Scientist: The target is a type II toxin-antitoxin system YafQ family toxin from Cupriavidus.

Target sequence: MRMIEPTSQFRRDYKRELKGPYRLALQGQENELSAIIELLACDEALPARCRDHGLGGALRDCRDCHVRPDLLLIYRKPDAGTLQLIRLGSHSELGF

Starting nanobody: QVQLVESGGGLVRTGGSLRLSCAASGSIPSLNTDKWYRQAPGLQREWIATIDFRGSVSYASSVEGRFTGSRENEETVYLYLNNLEPEDTAVYYCEVSDLLLQEKYWGQGTQVTVSS

Predicted complex (target, then binder):
């Protein structure tokens, strides 16, 4: 399992989203974020509904997956032992 | 804010057993690492077990084979203390580390006393 490494910006994003409309996807029985992070850390396939895909441009080493239709996790795997969590938020929040 | 409460300590005879619990209250993150420490009077705090968010456990050599950790859920972990010896007498503490927020929380501890 990879070491999970949240960035400072991810931590700010996460605190914001815990107070937002998707807070149920981030805690308790319905915590979809933790389930996705566990799959990523173990290099397991994500469900098709997550629409996991690579990004381009300045984010070409990052991937986007959908925790919810308008709640995105931006992440990267910079080496064989690391999962970096870069951003968490809606398309509007993240500038997409 | 997360608050931790350890419980299950007490007085037992040599060779006895106890179950310690560490229960969190409030809104708790689901990606936690839980650690057990103990501190005997006049000594430094000693790490004894780590329970990761998947329930996998590692132990200090001083307790391996005698102590068993387990995770019940995101809010509660246990430490089973078996074949207790007087040298196990200490205050036992749990620490919760939130992987996503990178924050740590401690309880106030629970006393374990092992009589000969």
């Amino acid at each position: 399992m990879r070491m999970i490494e949240p960035t400072s910006q991810f931590r700010r994003d996460y605190k914001r989203e815990l107070k937002g409309p998707y807070r149920l996807a981030l805690q308790g029985q319905e915590n979809e974020l933790s389930a996705i992070i566990e799959l990523l850390a173990c290099d397991e396939a994500l469900p098709a509904r997550c629409r996991d895909h690579g990004l381009g441009g300045a984010l070409r080493d990052c991937r986007d997956c959908h925790v919810r239709p308008d709640l995105l996790l931006i992440y990267r795997k910079p080496d064989a032992g690391t999962l970096q969590l870069i951003r968490l938020g809606s398309h509007s929040e993240l500038g997409f | 804010q997360v608050q931790l409460v350890e419980s299950g300590g007490g007085l037992v005879r040599t060779g006895g057993s106890l179950r310690l619990s560490c229960a969190a209250s409030g809104s708790i993150p689901s990606l936690n690492t839980d650690k057990w420490y103990r501190q005997a009077p006049g000594l430094q705090r000693e790490w004894i077990a780590t329970i990761d968010f998947r329930g996998s456990v590692s132990y200090a050599s001083s307790v391996e084979g005698r102590f068993t950790g387990s995770r019940e859920n995101e809010e509660t972990v246990y430490l089973y203390l078996n074949n207790l010896e007087p040298e196990d007498t200490a205050v036992y503490y749990c620490e919760v580390s939130d992987l996503l927020l990178q924050e740590k929380y401690w309880g106030q501890g629970t006393q374990v006393t092992v009589s000969s």

Colleague: The structures and effects on binding that follow are a prediction model's estimates, presumably reasonable but not measured.

Scientist: Numbering each chain sequentially, the first step is V57T in the nanobody's CDR2. What happens?

Colleague: Predicted binding is essentially unchanged. Threonine is close to valine in shape but more polar, and neither makes steady contact with the target here. The starting design remains the parent.

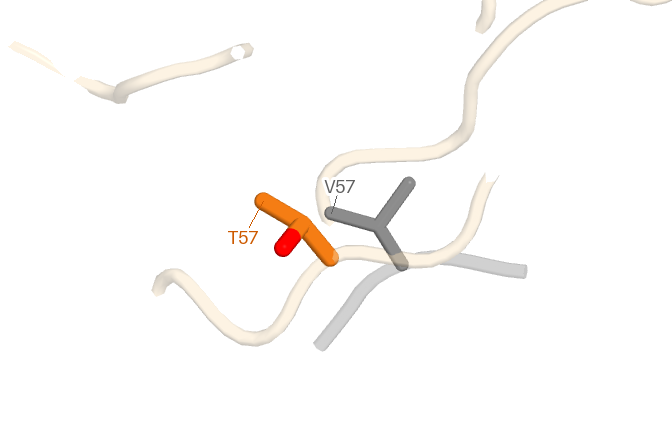
V57T has no target residue close enough to draw; close-ups show the old side chain in gray, the new one in orange and target residues in blue. Each close-up shows one of several predicted models, with close polar atoms joined by dashes; a bond that most other predictions lack is treated as absent in the text.

Scientist: What about P29S, in CDR1?

Colleague: It is predicted to bind about as well as the parent. Proline has no lasting contact with the target, while serine rests against target Y14. That added contact brings no evident benefit, and P29 stays.

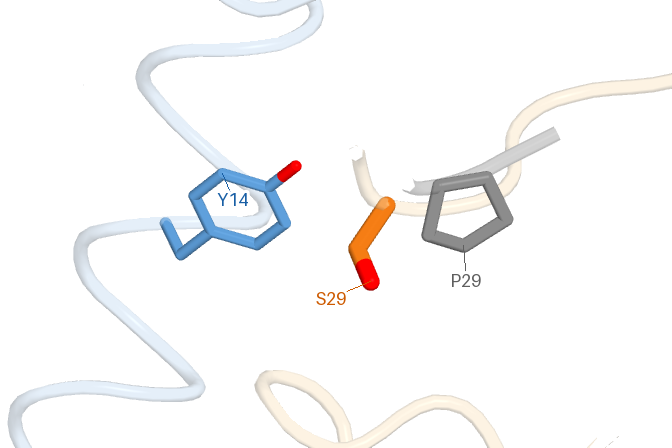
P29S is shown with target Y14.

Scientist: How does R54P in CDR2 fare?

Colleague: The prediction is level again. Arginine lies against target M1 and E38 and forms a salt bridge with E38. Proline touches both but cannot pair with the charge. Elsewhere, binder E74 and E75 gain hydrogen bonds to target S34 and Q29, and binder L99 reaches target P6. Meanwhile, binder L100 loses target I37, and binder Q102 loses target P6 and its hydrogen bond to R11. These changes may cancel out. The parent keeps R54.

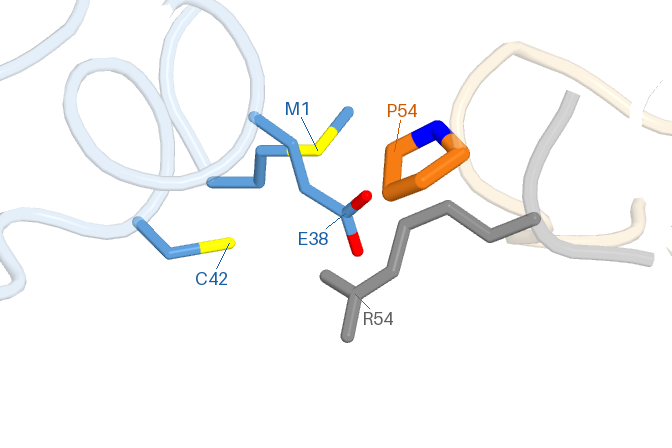
R54P is shown with target M1, E38 and C42.

Scientist: And L99Y, in CDR3?

Colleague: That is a large predicted loss. Leucine sits against I4 on a target strand, a natural pairing of aliphatic side chains. With tyrosine, the binder has no reliable modelled position on the target. The broad, rigid ring may not fit there, and the replacement is dropped.

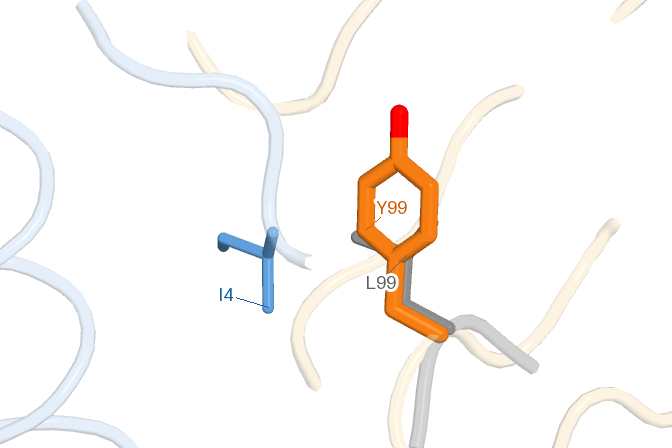
L99Y is shown with target I4.

Scientist: What does R54L do?

Colleague: This design is predicted to bind much more weakly, so R54 remains. Leucine cannot make arginine's salt bridge to target E38, and no convincing complex emerges. Yet proline also gives up that bridge without a predicted cost, so lost charge alone does not explain the result.

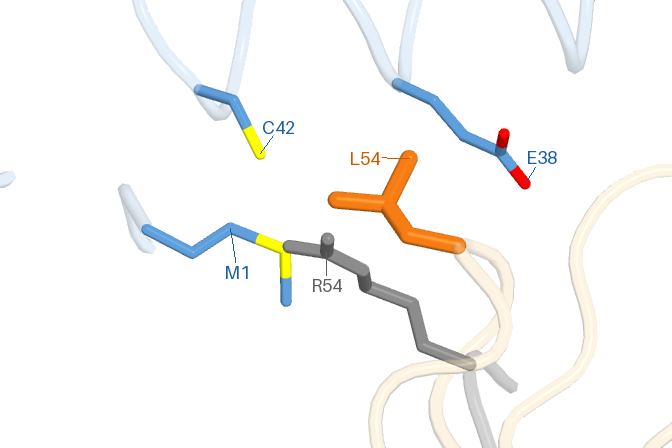
R54L is shown with target M1, E38 and C42.

Scientist: What comes of S30A, in CDR1?

Colleague: It is predicted to bind more tightly. Serine hydrogen-bonds to target N31, whereas alanine just brushes target Y14, L26, N31 and S34. Binder R54 also gains contact with target C42. A small nonpolar group may suit these partly hydrophobic surroundings better than a hydroxyl, which must shed water to make its bond. The S30A design becomes the parent.

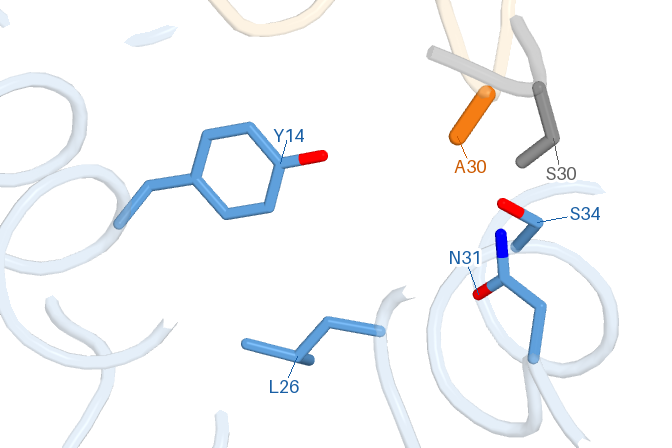
S30A is shown with target Y14, L26, N31 and S34.

Scientist: How does L99Y do on this parent?

Colleague: Once more, the predicted loss is large. Leucine now only grazes target I4 and P6, yet tyrosine again leaves the complex without a dependable arrangement. That suggests trouble accommodating the ring more than the loss of a valuable contact. L99 stays.

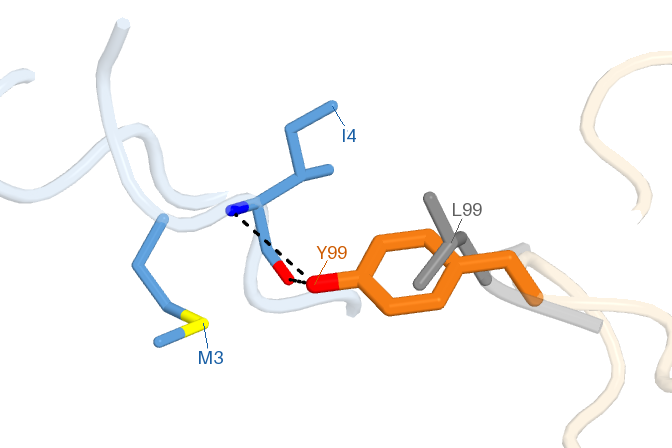
L99Y is shown with target M3 and I4.

Scientist: What about L101I, also in CDR3?

Colleague: Predicted binding weakens. Leucine lies against Y14 and K15 on a target helix. Isoleucine keeps only Y14, and the neighbouring binder L100 loses target I37. The two side chains are equal in size, but isoleucine branches nearer the backbone, which may alter its reach and how the loop sits. We keep leucine.

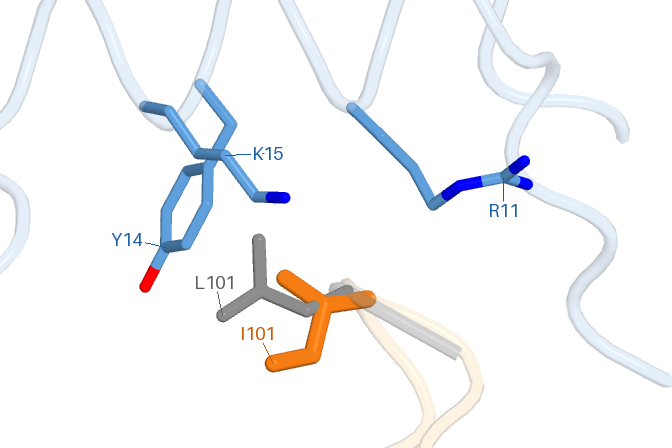
L101I is shown with target R11, Y14 and K15.

Scientist: And next door, L100W?

Colleague: Much weaker binding is predicted. Leucine nestles against target F10, Y14 and I37, a hydrophobic patch spanning two helices. With tryptophan, the binder finds no trustworthy placement. Its double ring is probably the wrong shape for that space, so the parent is unchanged.

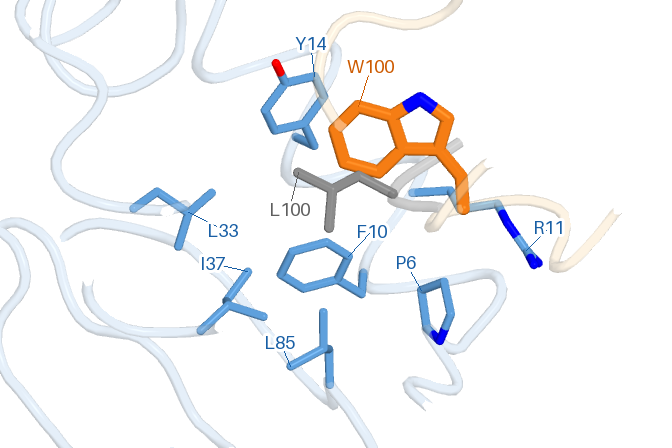
L100W is shown with target residues including F10, Y14, L33 and I37.

Scientist: What happens with L31W, in CDR1?

Colleague: It brings a large predicted loss and is set aside. Binder L31 rests on S34 and I37 of a target helix, and I37 also meets binder L100. The tryptophan design yields no credible complex, perhaps because the extra bulk crowds this shared surface.

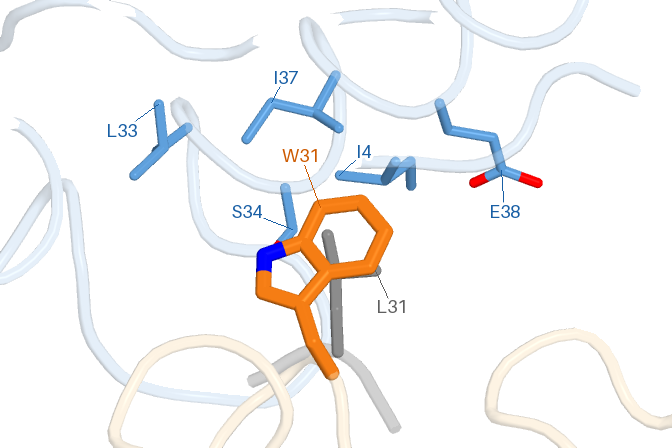
L31W is shown with target residues including S34, I37 and E38.

Scientist: How about L99M, in CDR3?

Colleague: The design is predicted to bind more weakly. Methionine settles against target I4, where leucine only skims I4 and P6, so the contacts do not explain the loss. Leucine's compact, branched shape might support the loop better than either flexible methionine or bulky tyrosine. It stays in the parent.

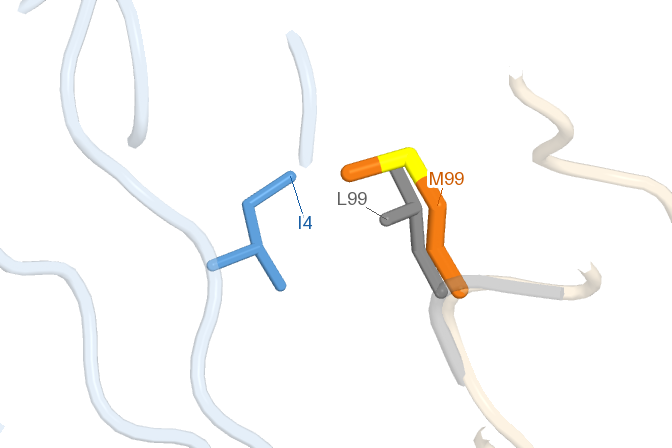
L99M is shown with target I4.

Scientist: Back in CDR1, what does A30L give?

Colleague: A predicted loss. Alanine lightly touches target Y14, L26, N31 and S34, while leucine lies against the polar target residues Q27 and N31. The larger side chain may not fit where the methyl group does, ending up against less suitable neighbours. A30 is retained.

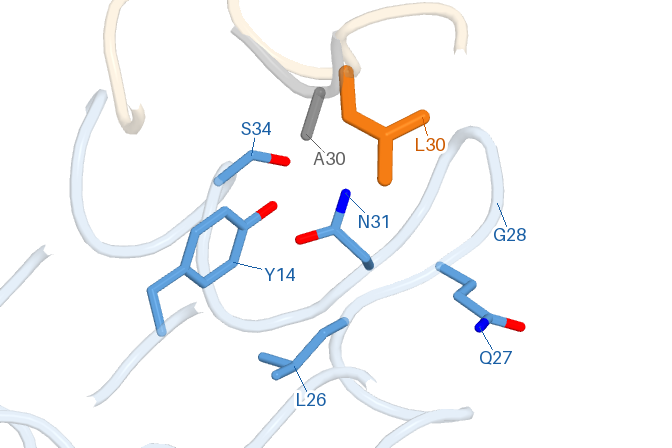
A30L is shown with target residues including Y14, L26, Q27 and N31.

Scientist: What is the outcome of K104S, in CDR3?

Colleague: It is predicted to bind much more tightly, and it becomes the parent, carrying S30A with it. Neither lysine nor serine makes steady contact with the target. The new contact is elsewhere, a hydrogen bond from binder framework residue E74 to the backbone of target Q29, and it hardly explains so large a gain. Serine might change how CDR3 sits, or removing a positive charge might ease the approach to target R11 and K15, but both ideas are conjecture.

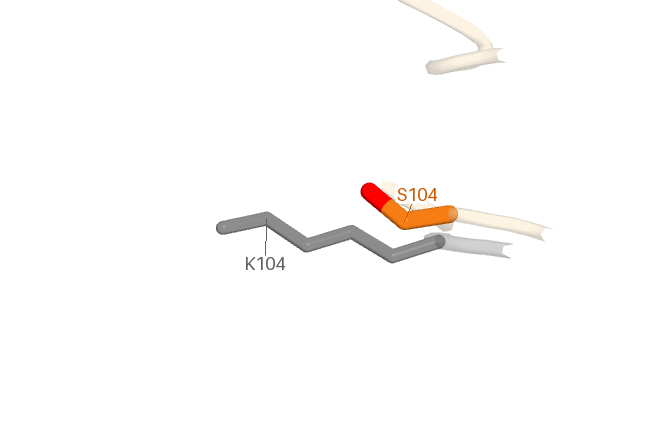
K104S is shown with no target residue near enough to draw.

Scientist: From that parent, what about L100A?

Colleague: The predicted loss is large. Leucine still meets target F10, Y14 and I37, and with alanine the binder cannot be placed with confidence. A methyl group presumably leaves much of that hydrophobic space empty, so a smaller side chain appears no more suitable than tryptophan. L100 remains.

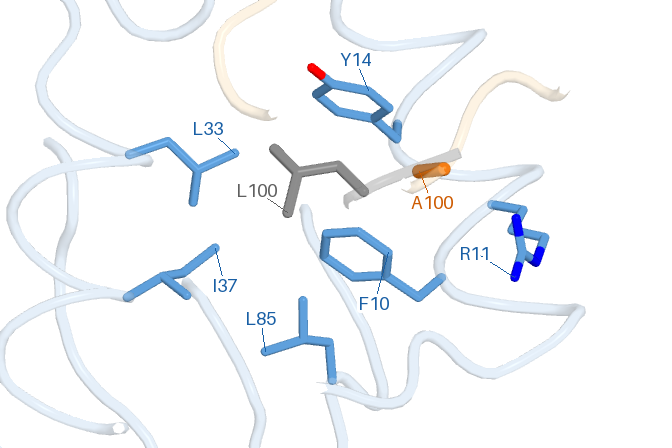
L100A is shown with target residues including F10, Y14 and I37.

Scientist: And R54A, in CDR2?

Colleague: That one is predicted to bind far more weakly. In this parent, arginine lies against target C42 and its salt bridge goes to target E44. Alanine loses both and touches only target M1. Arginine's reach and charge probably help, though proline lacks both and is tolerated in the starting design, perhaps through its effect on the backbone. We keep R54.

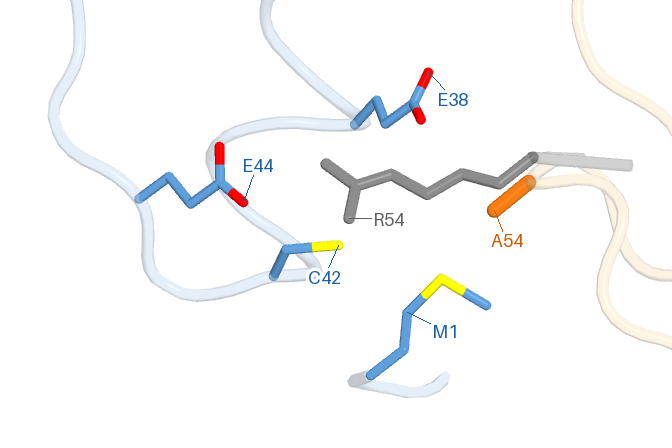
R54A is shown with target M1, E38, C42 and E44.

Scientist: How does L100V compare with the parent?

Colleague: It shows a large predicted loss, with no well-defined complex. Valine is aliphatic like leucine, but it is shorter and branches earlier, so it may fail to span target F10, Y14 and I37. It is not carried forward.

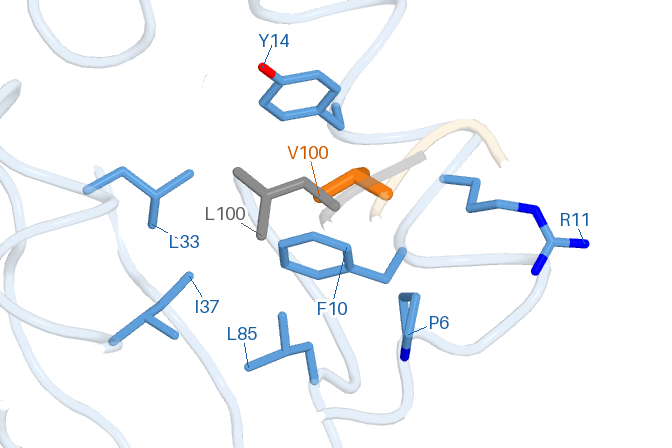
L100V is shown with target residues including F10, Y14, I37 and L85.

Scientist: And L100Y?

Colleague: Predicted binding falls sharply here too. Leucine's contacts with target F10, Y14 and I37 give way to an uncertain placement of the whole binder. Tyrosine brings a flat ring and a hydroxyl to a largely nonpolar site. With smaller and larger replacements both faring badly, a close match of shape seems to matter, and leucine stays.

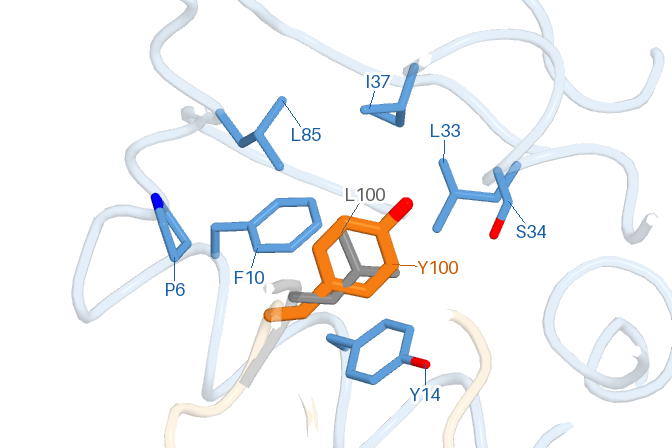
L100Y is shown with target residues including F10, Y14, S34 and I37.

Scientist: What does L101F do?

Colleague: It is predicted to bind much more weakly, and is dropped. Leucine lies against target Y14 and K15. A ring could in principle pair well with either, but the phenylalanine design has no reliable bound arrangement. Taken with isoleucine, this suggests that the site depends on leucine's shape as well as its hydrophobicity.

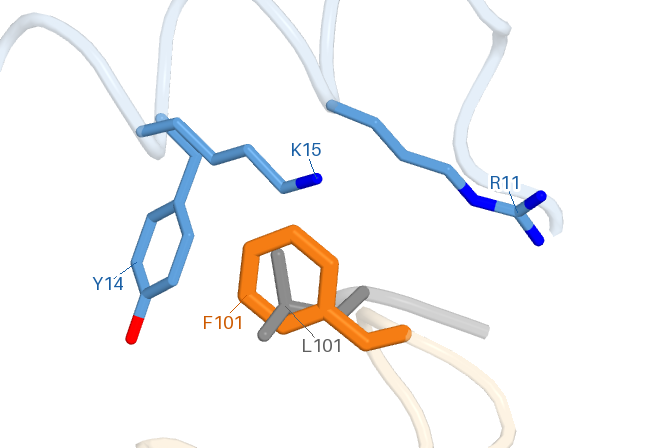
L101F is shown with target R11, Y14 and K15.

Scientist: What about R54F?

Colleague: The result is a predicted loss. Phenylalanine keeps arginine's contact with target C42 and adds M1, I4, E38 and A41, but gives up the salt bridge to E44, and the binder shifts. Binder S27 gains a hydrogen bond to target Q27, the backbones of binder I28 and target G28 form another, and binder A30 settles against target Y14. However, binder L31 and L100 both lose target I37, and binder F53 loses target M1. The ring's new contacts may come at the expense of the central hydrophobic fit, so R54 stays.

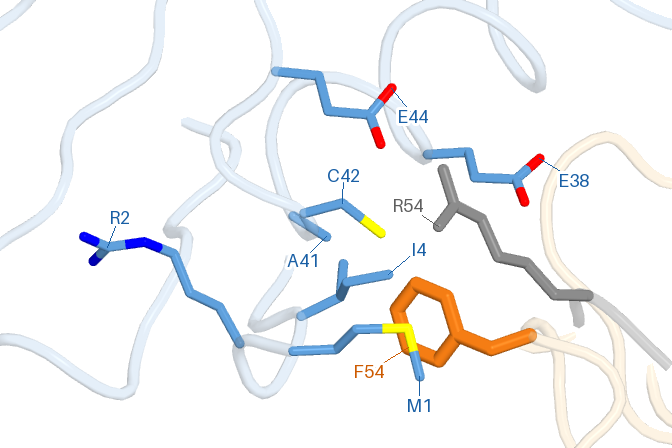
R54F is shown with target residues including M1, I4, E38, C42 and E44.

Scientist: Which design is best overall?

Colleague: The one carrying S30A and K104S. It is predicted to bind much more tightly than the starting nanobody, though its modelled interface is only moderately certain.

Final sequence: QVQLVESGGGLVRTGGSLRLSCAASGSIPALNTDKWYRQAPGLQREWIATIDFRGSVSYASSVEGRFTGSRENEETVYLYLNNLEPEDTAVYYCEVSDLLLQESYWGQGTQVTVSS

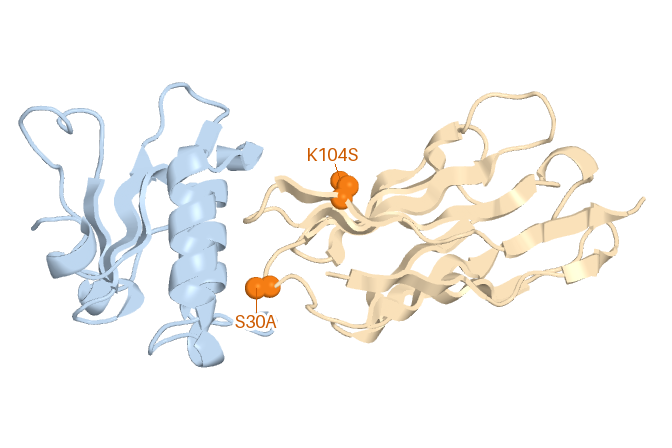
The final complex shows the target in pale blue and the binder in pale orange, with the side chains changed by S30A and K104S as orange spheres.

Scientist: So what does this target want from a binder?

Colleague: The predictions favor closely fitting leucines on the hydrophobic surface of its helices: binder L100 against target F10, Y14 and I37, binder L101 against Y14 and K15, and binder L31 against I37. Leucine is also preferred at binder position 99, despite little direct contact. At position 30 they favor a small alanine, whose backbone hydrogen-bonds to target S34 in the final model. At 54 they favor arginine, reaching target C42 and E44, with proline a comparable option in the starting design. Serine is preferred to lysine at 104, for reasons the contacts leave open.

Around these, binder D52 meets target M1, binder F53 covers M1, I4 and E38, binder Q102 touches P6 and hydrogen-bonds to R11, and binder E74 bonds to the backbone of Q29. No step replaces those binder residues, so their preferences are untested.

The predictions argue against the aromatic replacements tried at binder positions 31, 54, 99, 100 and 101, against shortening L100, and against leucine at 30 or leucine and alanine at 54. Even the conservative L99M and L101I are predicted losses, so matching shape appears to matter more than adding hydrophobic bulk or extra contacts.